Scientist: The target is a bacterial homing endonuclease LAGLIDADG domain-containing protein, with this sequence: MKSCIVYLMVLVKYRTIPREGFPIKNIEAAYIAGFFDGDGSVRLQLQPRENSKLGFRIRTIISFAQKTDHASELSWIRKVLGIGYIYARNDNMTELKIEGFDQVERILKVLEPYVLFKKRQVQLVLRALEVIKHKKGDILTIAKISDEISKINYVTITKKYTAKAVEKFLSEKT

The starting minibinder is: DEEEIREAIERAQEAVASGTKDPEEIEAISDALEDADLYSVFYAFRQAVAEGGPSEEFEAAVQ

In silico complex, binder last:
């Protein structure tokens, strides 16, 4: 009894809770989506992890980038979206980054109606997030979606963690 | 698991206090916080590390 109550209190204290009473205005979402089309990205990454049940760690990441001397307005985007952290890179660029499956999904759903040039990439990541939610660990489907995103972005053949590589990994693991 | 949550938070606190810049350590702690679904701590941790050490926001998140 007592340990269950303490456990629930810890979970509530440390979990990120969406701000139900502070919605993003349509005009703000449209503006941020326009900026996302120009200087933003959404990524779906698979990284090998020996200690992972799936053998891979899946990451979804939204980034907004600017030259550091022009990056002050990233704070406004962070404030409007209500999430993310700001990181100054060594190459004179600053990023606002959003990570986590639920966190990325929430933001992409807000922006997707207004994104134009990168709408397909957004839709593909949203589809991958639905696969992840079902908890079947269908890593092959997620890898195929990642490959589709790469095709749209004209990513080079140096990509190491393709669907084919995942298939090979899974066949050797059983 | 209450012990795993507490341990993940303690690792984050130690790393921020030490002023770590080790990318592998930062990523390992970030992964542990995400795996435990501790996103308020995760974002505060990433921001504190990016700013070079302890902050009021981070201390509030881990209190």
């Amino acid at each position: 009894m007592k340990s269950c109550i303490v456990y629930l209190m810890v979970l509530v204290k440390y979990r990120t809770i969406p701000r139900e009473g502070f919605p993003i205005k349509n005009i703000e979402a449209a503006y941020i989506a326009g900026f996302f089309d120009g200087d933003g990205s959404v990524r779906l990454q698979l990284q090998p992890r020996e200690n992972s049940k799936l053998g891979f760690r899946i990451r979804t990441i939204i980034s907004f980038a600017q030259k550091t001397d022009h990056a002050s307005e990233l704070s406004w985007i962070r404030k409007v979206l209500g999430i993310g952290y700001i990181y100054a890179r060594n190459d004179n660029m600053t990023e606002l980054k959003i990570e986590g499956f639920d966190q990325v999904e929430r933001i992409l759903k807000v922006l997707e109606p207004y994104v134009l040039f990168k709408k397909r990439q957004v839709q593909l990541v949203l589809r991958a997030l639905e696969v992840i939610k079902h908890k079947k660990g269908d890593i092959l489907t997620i890898a195929k979606i990642s490959d589709e995103i790469s095709k749209i972005n004209y990513v080079t053949i140096t990509k190491k963690y393709t669907a084919k590589a995942v298939e090979k990994f899974l066949s050797e693991k059983t | 698991d209450e012990e795993e949550i507490r341990e993940a938070i303690e690792r984050a606190q130690e790393a921020v206090a030490s002023g770590t810049k080790d990318p592998e350590e930062i990523e390992a702690i970030s992964d542990a916080l995400e795996d435990a679904d501790l996103y308020s701590v995760f974002y505060a941790f990433r921001q504190a590390v990016a700013e070079g050490g302890p902050s009021e926001e981070f201390e509030a998140a881990v209190q």

Colleague: The structures are all predicted, and every statement about binding is inferred from them rather than measured.

Scientist: What does Ile5→Thr do in the binder's first helix?

Colleague: It is expected to enhance affinity, so this mutant becomes the parent sequence. Ile5 rests against the target's Val10, which the smaller, more polar threonine only grazes. The backbone of binder Gln63 also loses its hydrogen bond to target Tyr14. These contacts don't explain the gain.

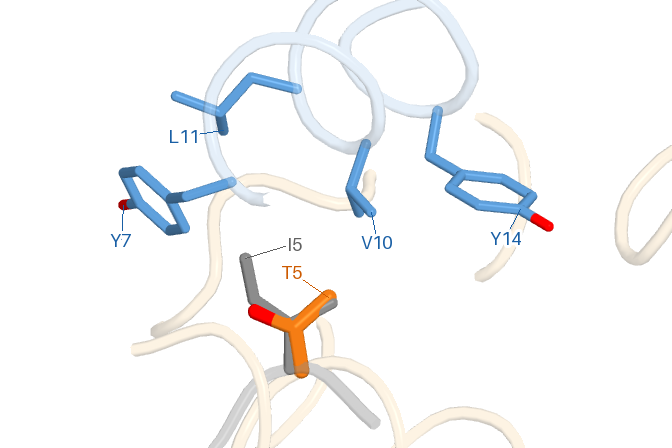
Ile5→Thr near target Tyr7, Val10, Leu11 and Tyr14, with the old side chain gray, the new one orange and target residues blue. Throughout, dashed lines are the polar contacts of just the one model drawn; the text follows the consensus of the predictions, so the two can differ.

Scientist: And Phe42→Met, in the third helix?

Colleague: That is expected to hurt badly. Phe42 lies against the target's Tyr85 and Glu99, while methionine keeps only a faint contact with Glu99. The binder shifts, and its Tyr43 comes away from target Ile98. A flexible chain probably can't replace the broad, rigid ring on this strand surface.

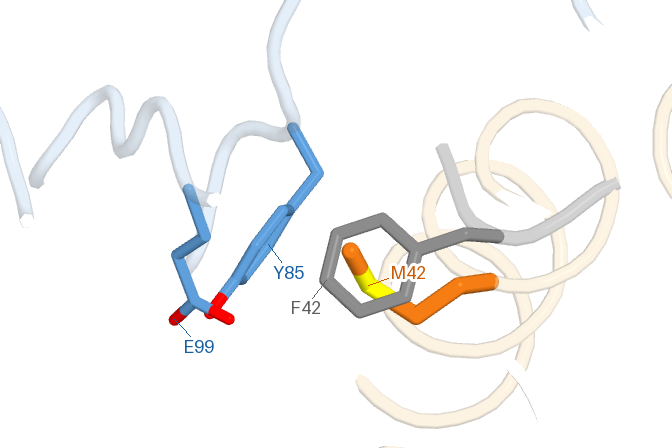
Phe42→Met with target Tyr85 and Glu99.

Scientist: Further along that helix, how does Ala50→Tyr fare?

Colleague: A large reduction in affinity is expected. Ala50 sits against the target's Tyr87, and with tyrosine there the binder can't be placed reliably. The likely reason is that a spot suited to a methyl group has no room for a ring.

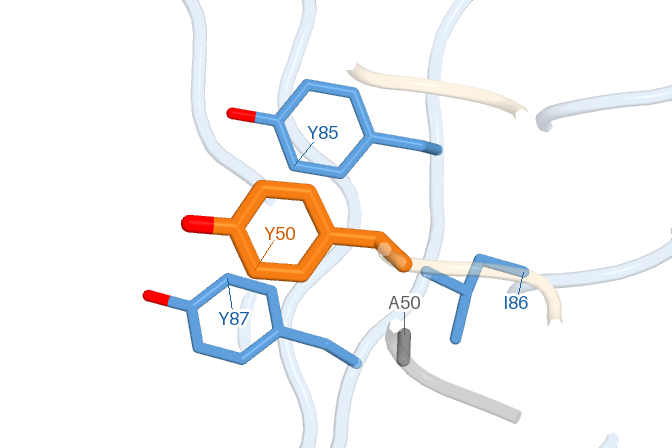
Ala50→Tyr beside target Tyr85, Ile86 and Tyr87.

Scientist: What about Tyr39→Glu, at the start of the same helix?

Colleague: It is expected to reduce affinity sharply. Tyr39 nestles against the target's Gly100 and Gln103, and the mutant has no dependable binding position. That leaves no new contacts to read, but a shorter, charged side chain presumably can't reproduce tyrosine's fit.

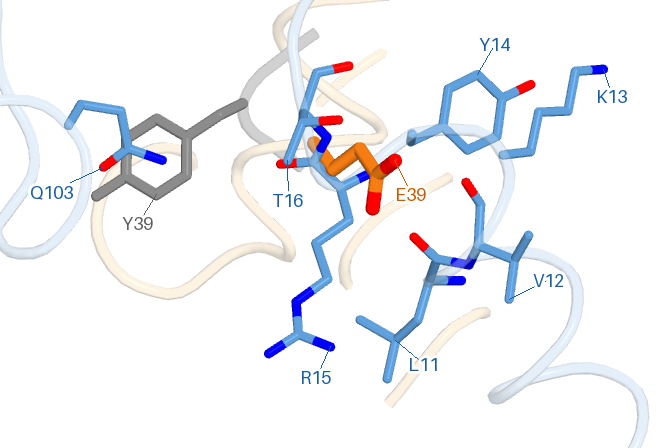
Tyr39→Glu laid onto the parent's pose, with target residues including Tyr14, Arg15, Thr16 and Gln103.

Scientist: What happens with Asp37→Ala, in the loop before that helix?

Colleague: The change is expected to hurt. Asp37 lies along the target's Arg15 and forms a salt bridge with it, whereas alanine merely brushes Arg15 and Tyr14. Losing both the charge pairing and the close contact plausibly accounts for the cost.

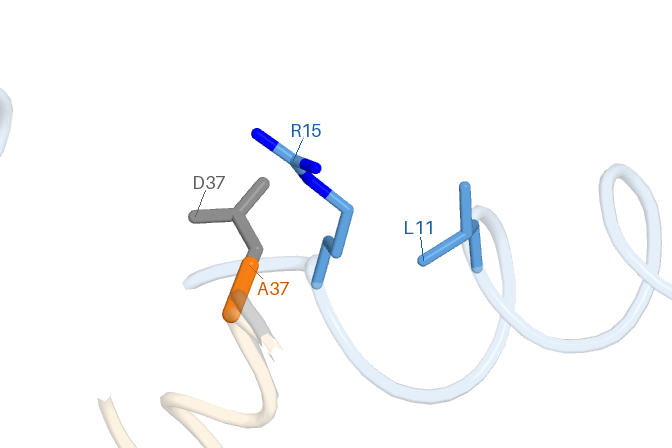
Asp37→Ala with target Leu11 and Arg15.

Scientist: And its neighbor, Leu38→Phe?

Colleague: This one is expected to help, and it joins Thr5 in the parent sequence. Leucine touches only the target's Tyr14, but phenylalanine spreads across Leu11, Tyr14 and Arg15. The binder's N-terminal end also gains hydrogen bonds to target Tyr7, from Thr5 and the backbones of Asp1 and Glu2. The larger ring seems to cover this target helix better, and may help seat the binder's first helix too.

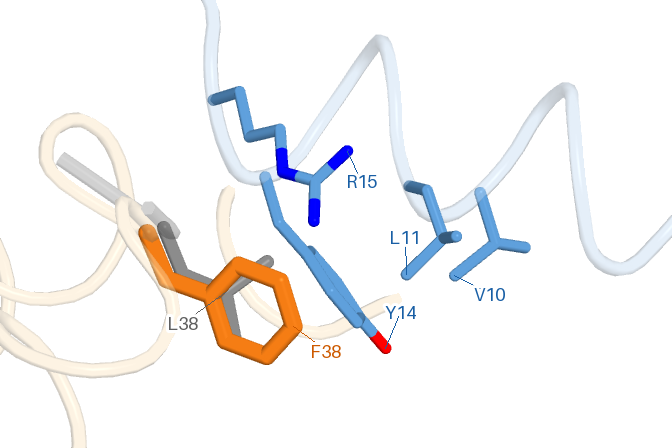
Leu38→Phe with target Val10, Leu11, Tyr14 and Arg15.

Scientist: What does Tyr39→Phe do?

Colleague: It is expected to hurt severely. In the current parent, Tyr39 contacts the target's Ile17, Gly100 and Gln103, and its backbone hydrogen-bonds to that of Tyr14. With phenylalanine, as with glutamate, the placement of the binder becomes uncertain. Only the hydroxyl is gone, so a ring alone appears insufficient, though the contacts don't show what the hydroxyl contributes.

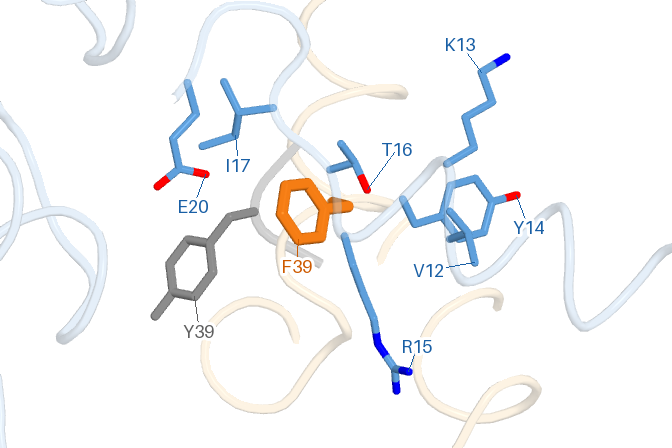
Tyr39→Phe laid onto the parent's pose, with target residues including Tyr14, Thr16, Ile17 and Glu20.

Scientist: How about Thr5→Ile + Ala60→Glu, in the first and fourth helices?

Colleague: Together they are expected to reduce affinity. Thr5 hydrogen-bonds to the target's Tyr7 and leans on Tyr7 and Tyr14. Isoleucine touches Tyr7 and Leu11 but has no hydroxyl for that bond, and the backbone bonds from binder Asp1 and Glu2 to Tyr7 vanish too. Ala60's backbone bond to target Lys13 gives way to a glancing contact from glutamate. The result agrees with the earlier preference for threonine, but either change could contribute.

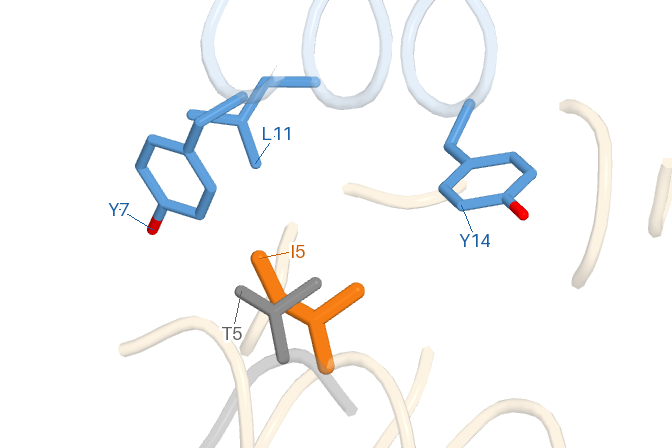
Thr5→Ile with target Tyr7, Leu11 and Tyr14.

Scientist: And Ala36→Leu, at the end of the second helix?

Colleague: Affinity is expected to fall. Both residues make the same backbone hydrogen bond to the target's Arg15, and the longer side chain adds no contact. The interface offers no explanation for the loss.

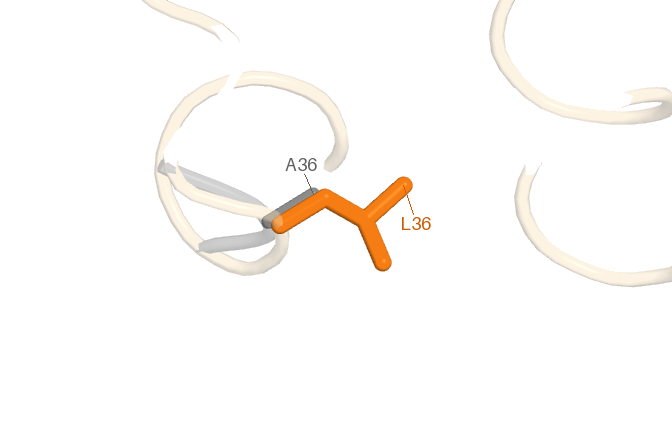
Ala36→Leu, with no target residue close enough to be drawn.

Scientist: What about Glu2→Ile + Gln63→Val, at opposite ends of the binder?

Colleague: The pair is expected to hurt a great deal. Isoleucine still touches the target's Tyr7 but lacks the backbone hydrogen bond that Glu2 makes to it, while valine keeps Gln63's backbone bond to target Lys13. Elsewhere, binder Tyr39 and Ser40 lose their backbone bonds to target Tyr14, and Ser40 stops resting on it, though its side chain now bonds to Tyr14's backbone. That disturbance may be the cost, but it can't be assigned to either change.

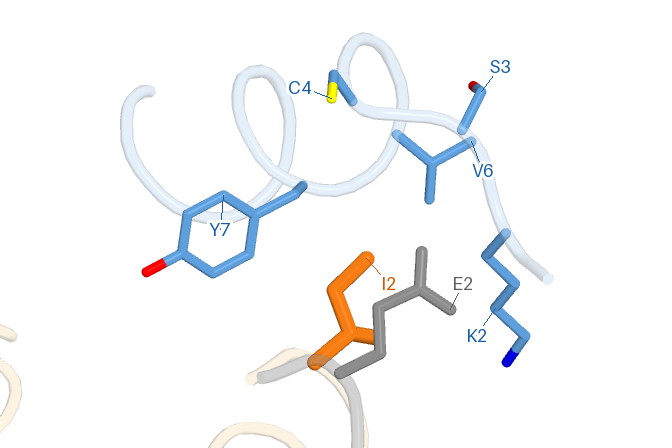
Glu2→Ile with target Lys2, Ser3, Cys4, Val6 and Tyr7.

Scientist: How does Asp31→Asn + Phe38→Leu come out?

Colleague: This mutant is expected to reduce affinity greatly. Asp31, in the second helix, forms salt bridges with the target's Arg57 and Arg59. Neutral asparagine stays against Arg57 and hydrogen-bonds to Arg59. Leucine makes no lasting target contact where phenylalanine covers Leu11, Tyr14 and Arg15, and binder Asp1 and Thr5 let go of target Tyr7. Charge pairing and packing go together here, so this mutant alone can't separate their effects.

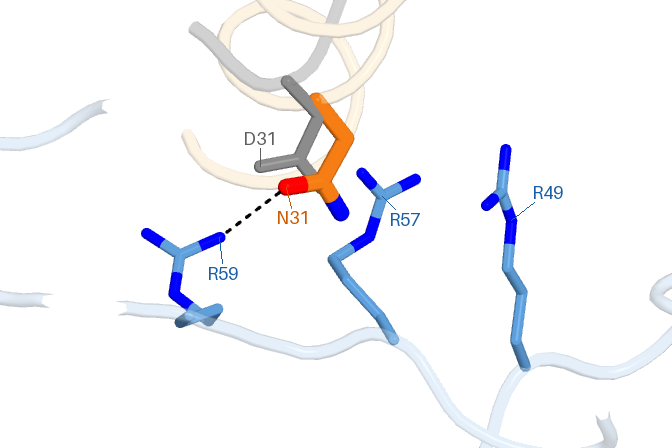
Asp31→Asn with target Arg49, Arg57 and Arg59.

Scientist: And Asp1→Trp + Glu34→Asp?

Colleague: They are expected to hurt considerably. At the N-terminus, tryptophan lies against the target's Tyr7 in place of Asp1's backbone hydrogen bond. Binder Glu2 also loses its backbone bond to Tyr7, and Thr5 its packing against Tyr7 and Tyr14. In the second helix, Glu34 pairs with target Arg57 and Arg59, close to the like-charged Glu99, while the shorter aspartate reaches only Arg57. The loosened first helix may matter, but neither change is isolated.

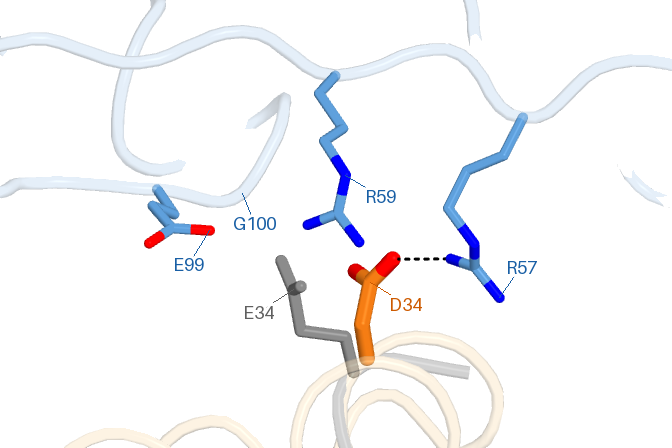
Glu34→Asp with target Arg57, Arg59, Glu99 and Gly100.

Scientist: What does Asp31→Asn do by itself?

Colleague: It is expected to leave affinity about the same, and the parent sequence keeps Asp31. Again the salt bridges give way to a hydrogen bond with the target's Arg59, with the contact to Arg57 retained. Binder Glu34 loses its bridge to Arg57, and binder Gln47 gains contact with target Arg78. So the charge at position 31 seems dispensable, which points to Phe38→Leu as the main cost in the earlier pair.

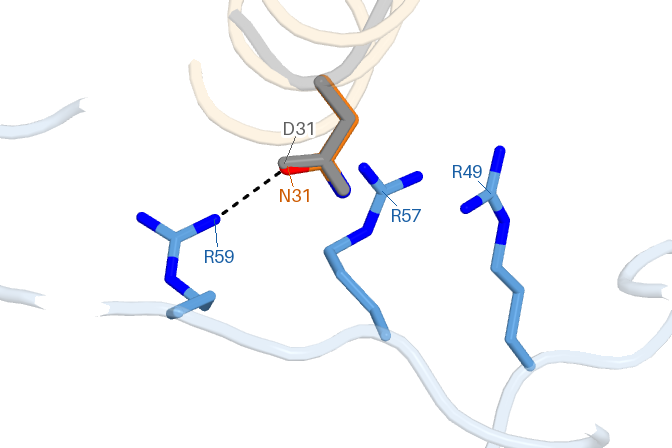
Asp31→Asn on its own, with target Arg49, Arg57 and Arg59.

Scientist: What about Glu34→Gln + Ser40→Arg, in the second and third helices?

Colleague: The combination is expected to enhance affinity, and both changes enter the parent sequence. Glutamine gives up the salt bridges to the target's Arg57 and Arg59, but replaces a likely repulsion from Glu99 with a hydrogen bond to it. Ser40 touches only target Tyr14, whereas arginine's long chain runs along Lys13, Thr16, Ile17 and Pro18 while keeping the backbone bond to Tyr14. Binder Val41 gains a backbone bond to Tyr14 as well. Relieved repulsion and wider coverage are both plausible reasons, and their shares are unknown.

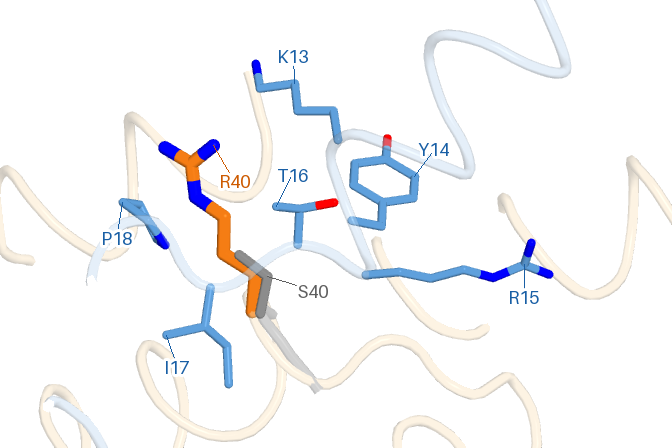
Ser40→Arg with the target stretch from Lys13 to Pro18.

Scientist: How does Ala36→Leu fare in this parent?

Colleague: No real change in affinity is expected, so Ala36 stays. Alanine is now only just in contact with the target's Arg15. With leucine the backbone hydrogen-bonds to it, and binder Arg40 picks up contact with target Tyr14. The leucine side chain itself still adds no contact, which may be why it helps in neither parent.

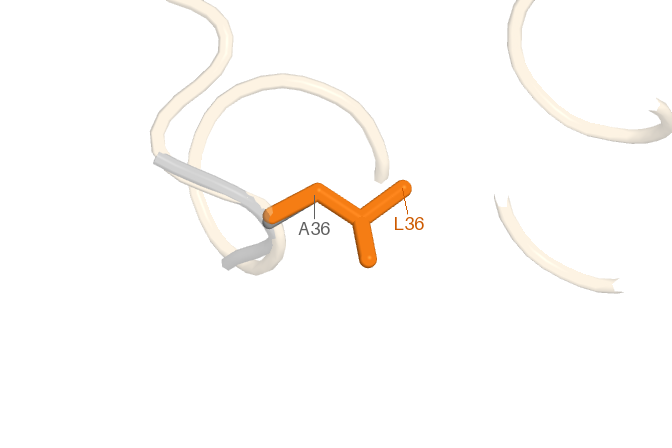
Ala36→Leu in the updated parent, with no target residue near enough to be drawn.

Scientist: And Gln47→Leu, in the third helix?

Colleague: It is expected to hurt heavily. Gln47 lies on the target's Tyr85 and hydrogen-bonds to the backbone of Ile86. Leucine touches Tyr85 and Arg78 but can't make that bond. The salt bridges from binder Asp31 to target Arg59 and from binder Glu57 to target Arg78 disappear, as does Tyr39's contact with target Ile17, although Gln34 gains contact with target Arg57. The strand's backbone probably needs a polar partner here.

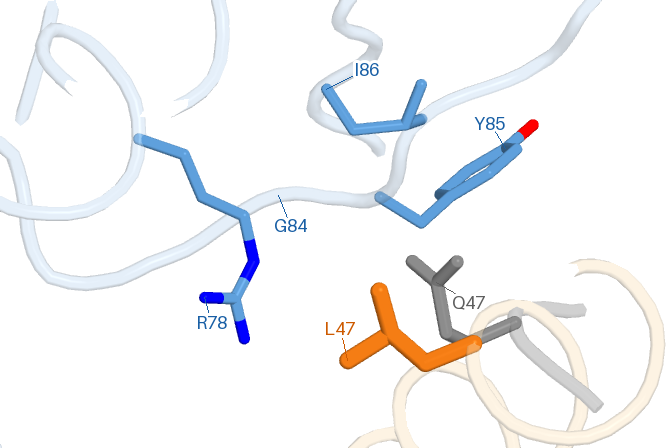
Gln47→Leu with target Arg78, Gly84, Tyr85 and Ile86.

Scientist: Which design is best overall?

Colleague: The one carrying Ile5→Thr + Glu34→Gln + Leu38→Phe + Ser40→Arg. Its interface is confidently predicted, and it is expected to bind far better than the starting design. Its sequence is: DEEETREAIERAQEAVASGTKDPEEIEAISDALQDADFYRVFYAFRQAVAEGGPSEEFEAAVQ

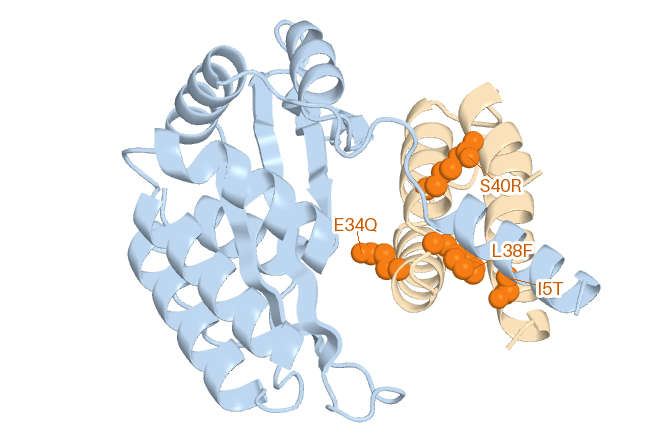
The whole final complex, with the target pale blue, the binder pale orange and the side chains that differ from the start as orange spheres.

Scientist: What does this target want from a binder?

Colleague: The predictions favor an interface carried by the binder's third helix and the loop before it. They favor an acid at position 37 beside target Arg15, phenylalanine at 38 over Leu11, Tyr14 and Arg15, and tyrosine specifically at 39, with the backbone of 39 to 41 bonded to Tyr14. Against the target's strands, they favor an aromatic ring at 42 on Tyr85, a hydrogen-bonding amide at 47 for Ile86's backbone, and a small residue at 50 against Tyr87. Binder Tyr43 also makes broad contact, though no mutant tests it.

Around that core, they prefer threonine at 5 near target Tyr7 and, as a pair, a neutral amide at 34 facing Glu99 with arginine at 40 along the target's loop. Position 31 tolerates an acid or an amide. They argue against bulk at 50, replacing the rings at 38, 39 or 42, and removing the polar groups at 37 or 47. Leucine at 36 brings no predicted benefit, and both mutants with hydrophobic changes at the chain ends fare poorly, though none of those changes is tested alone.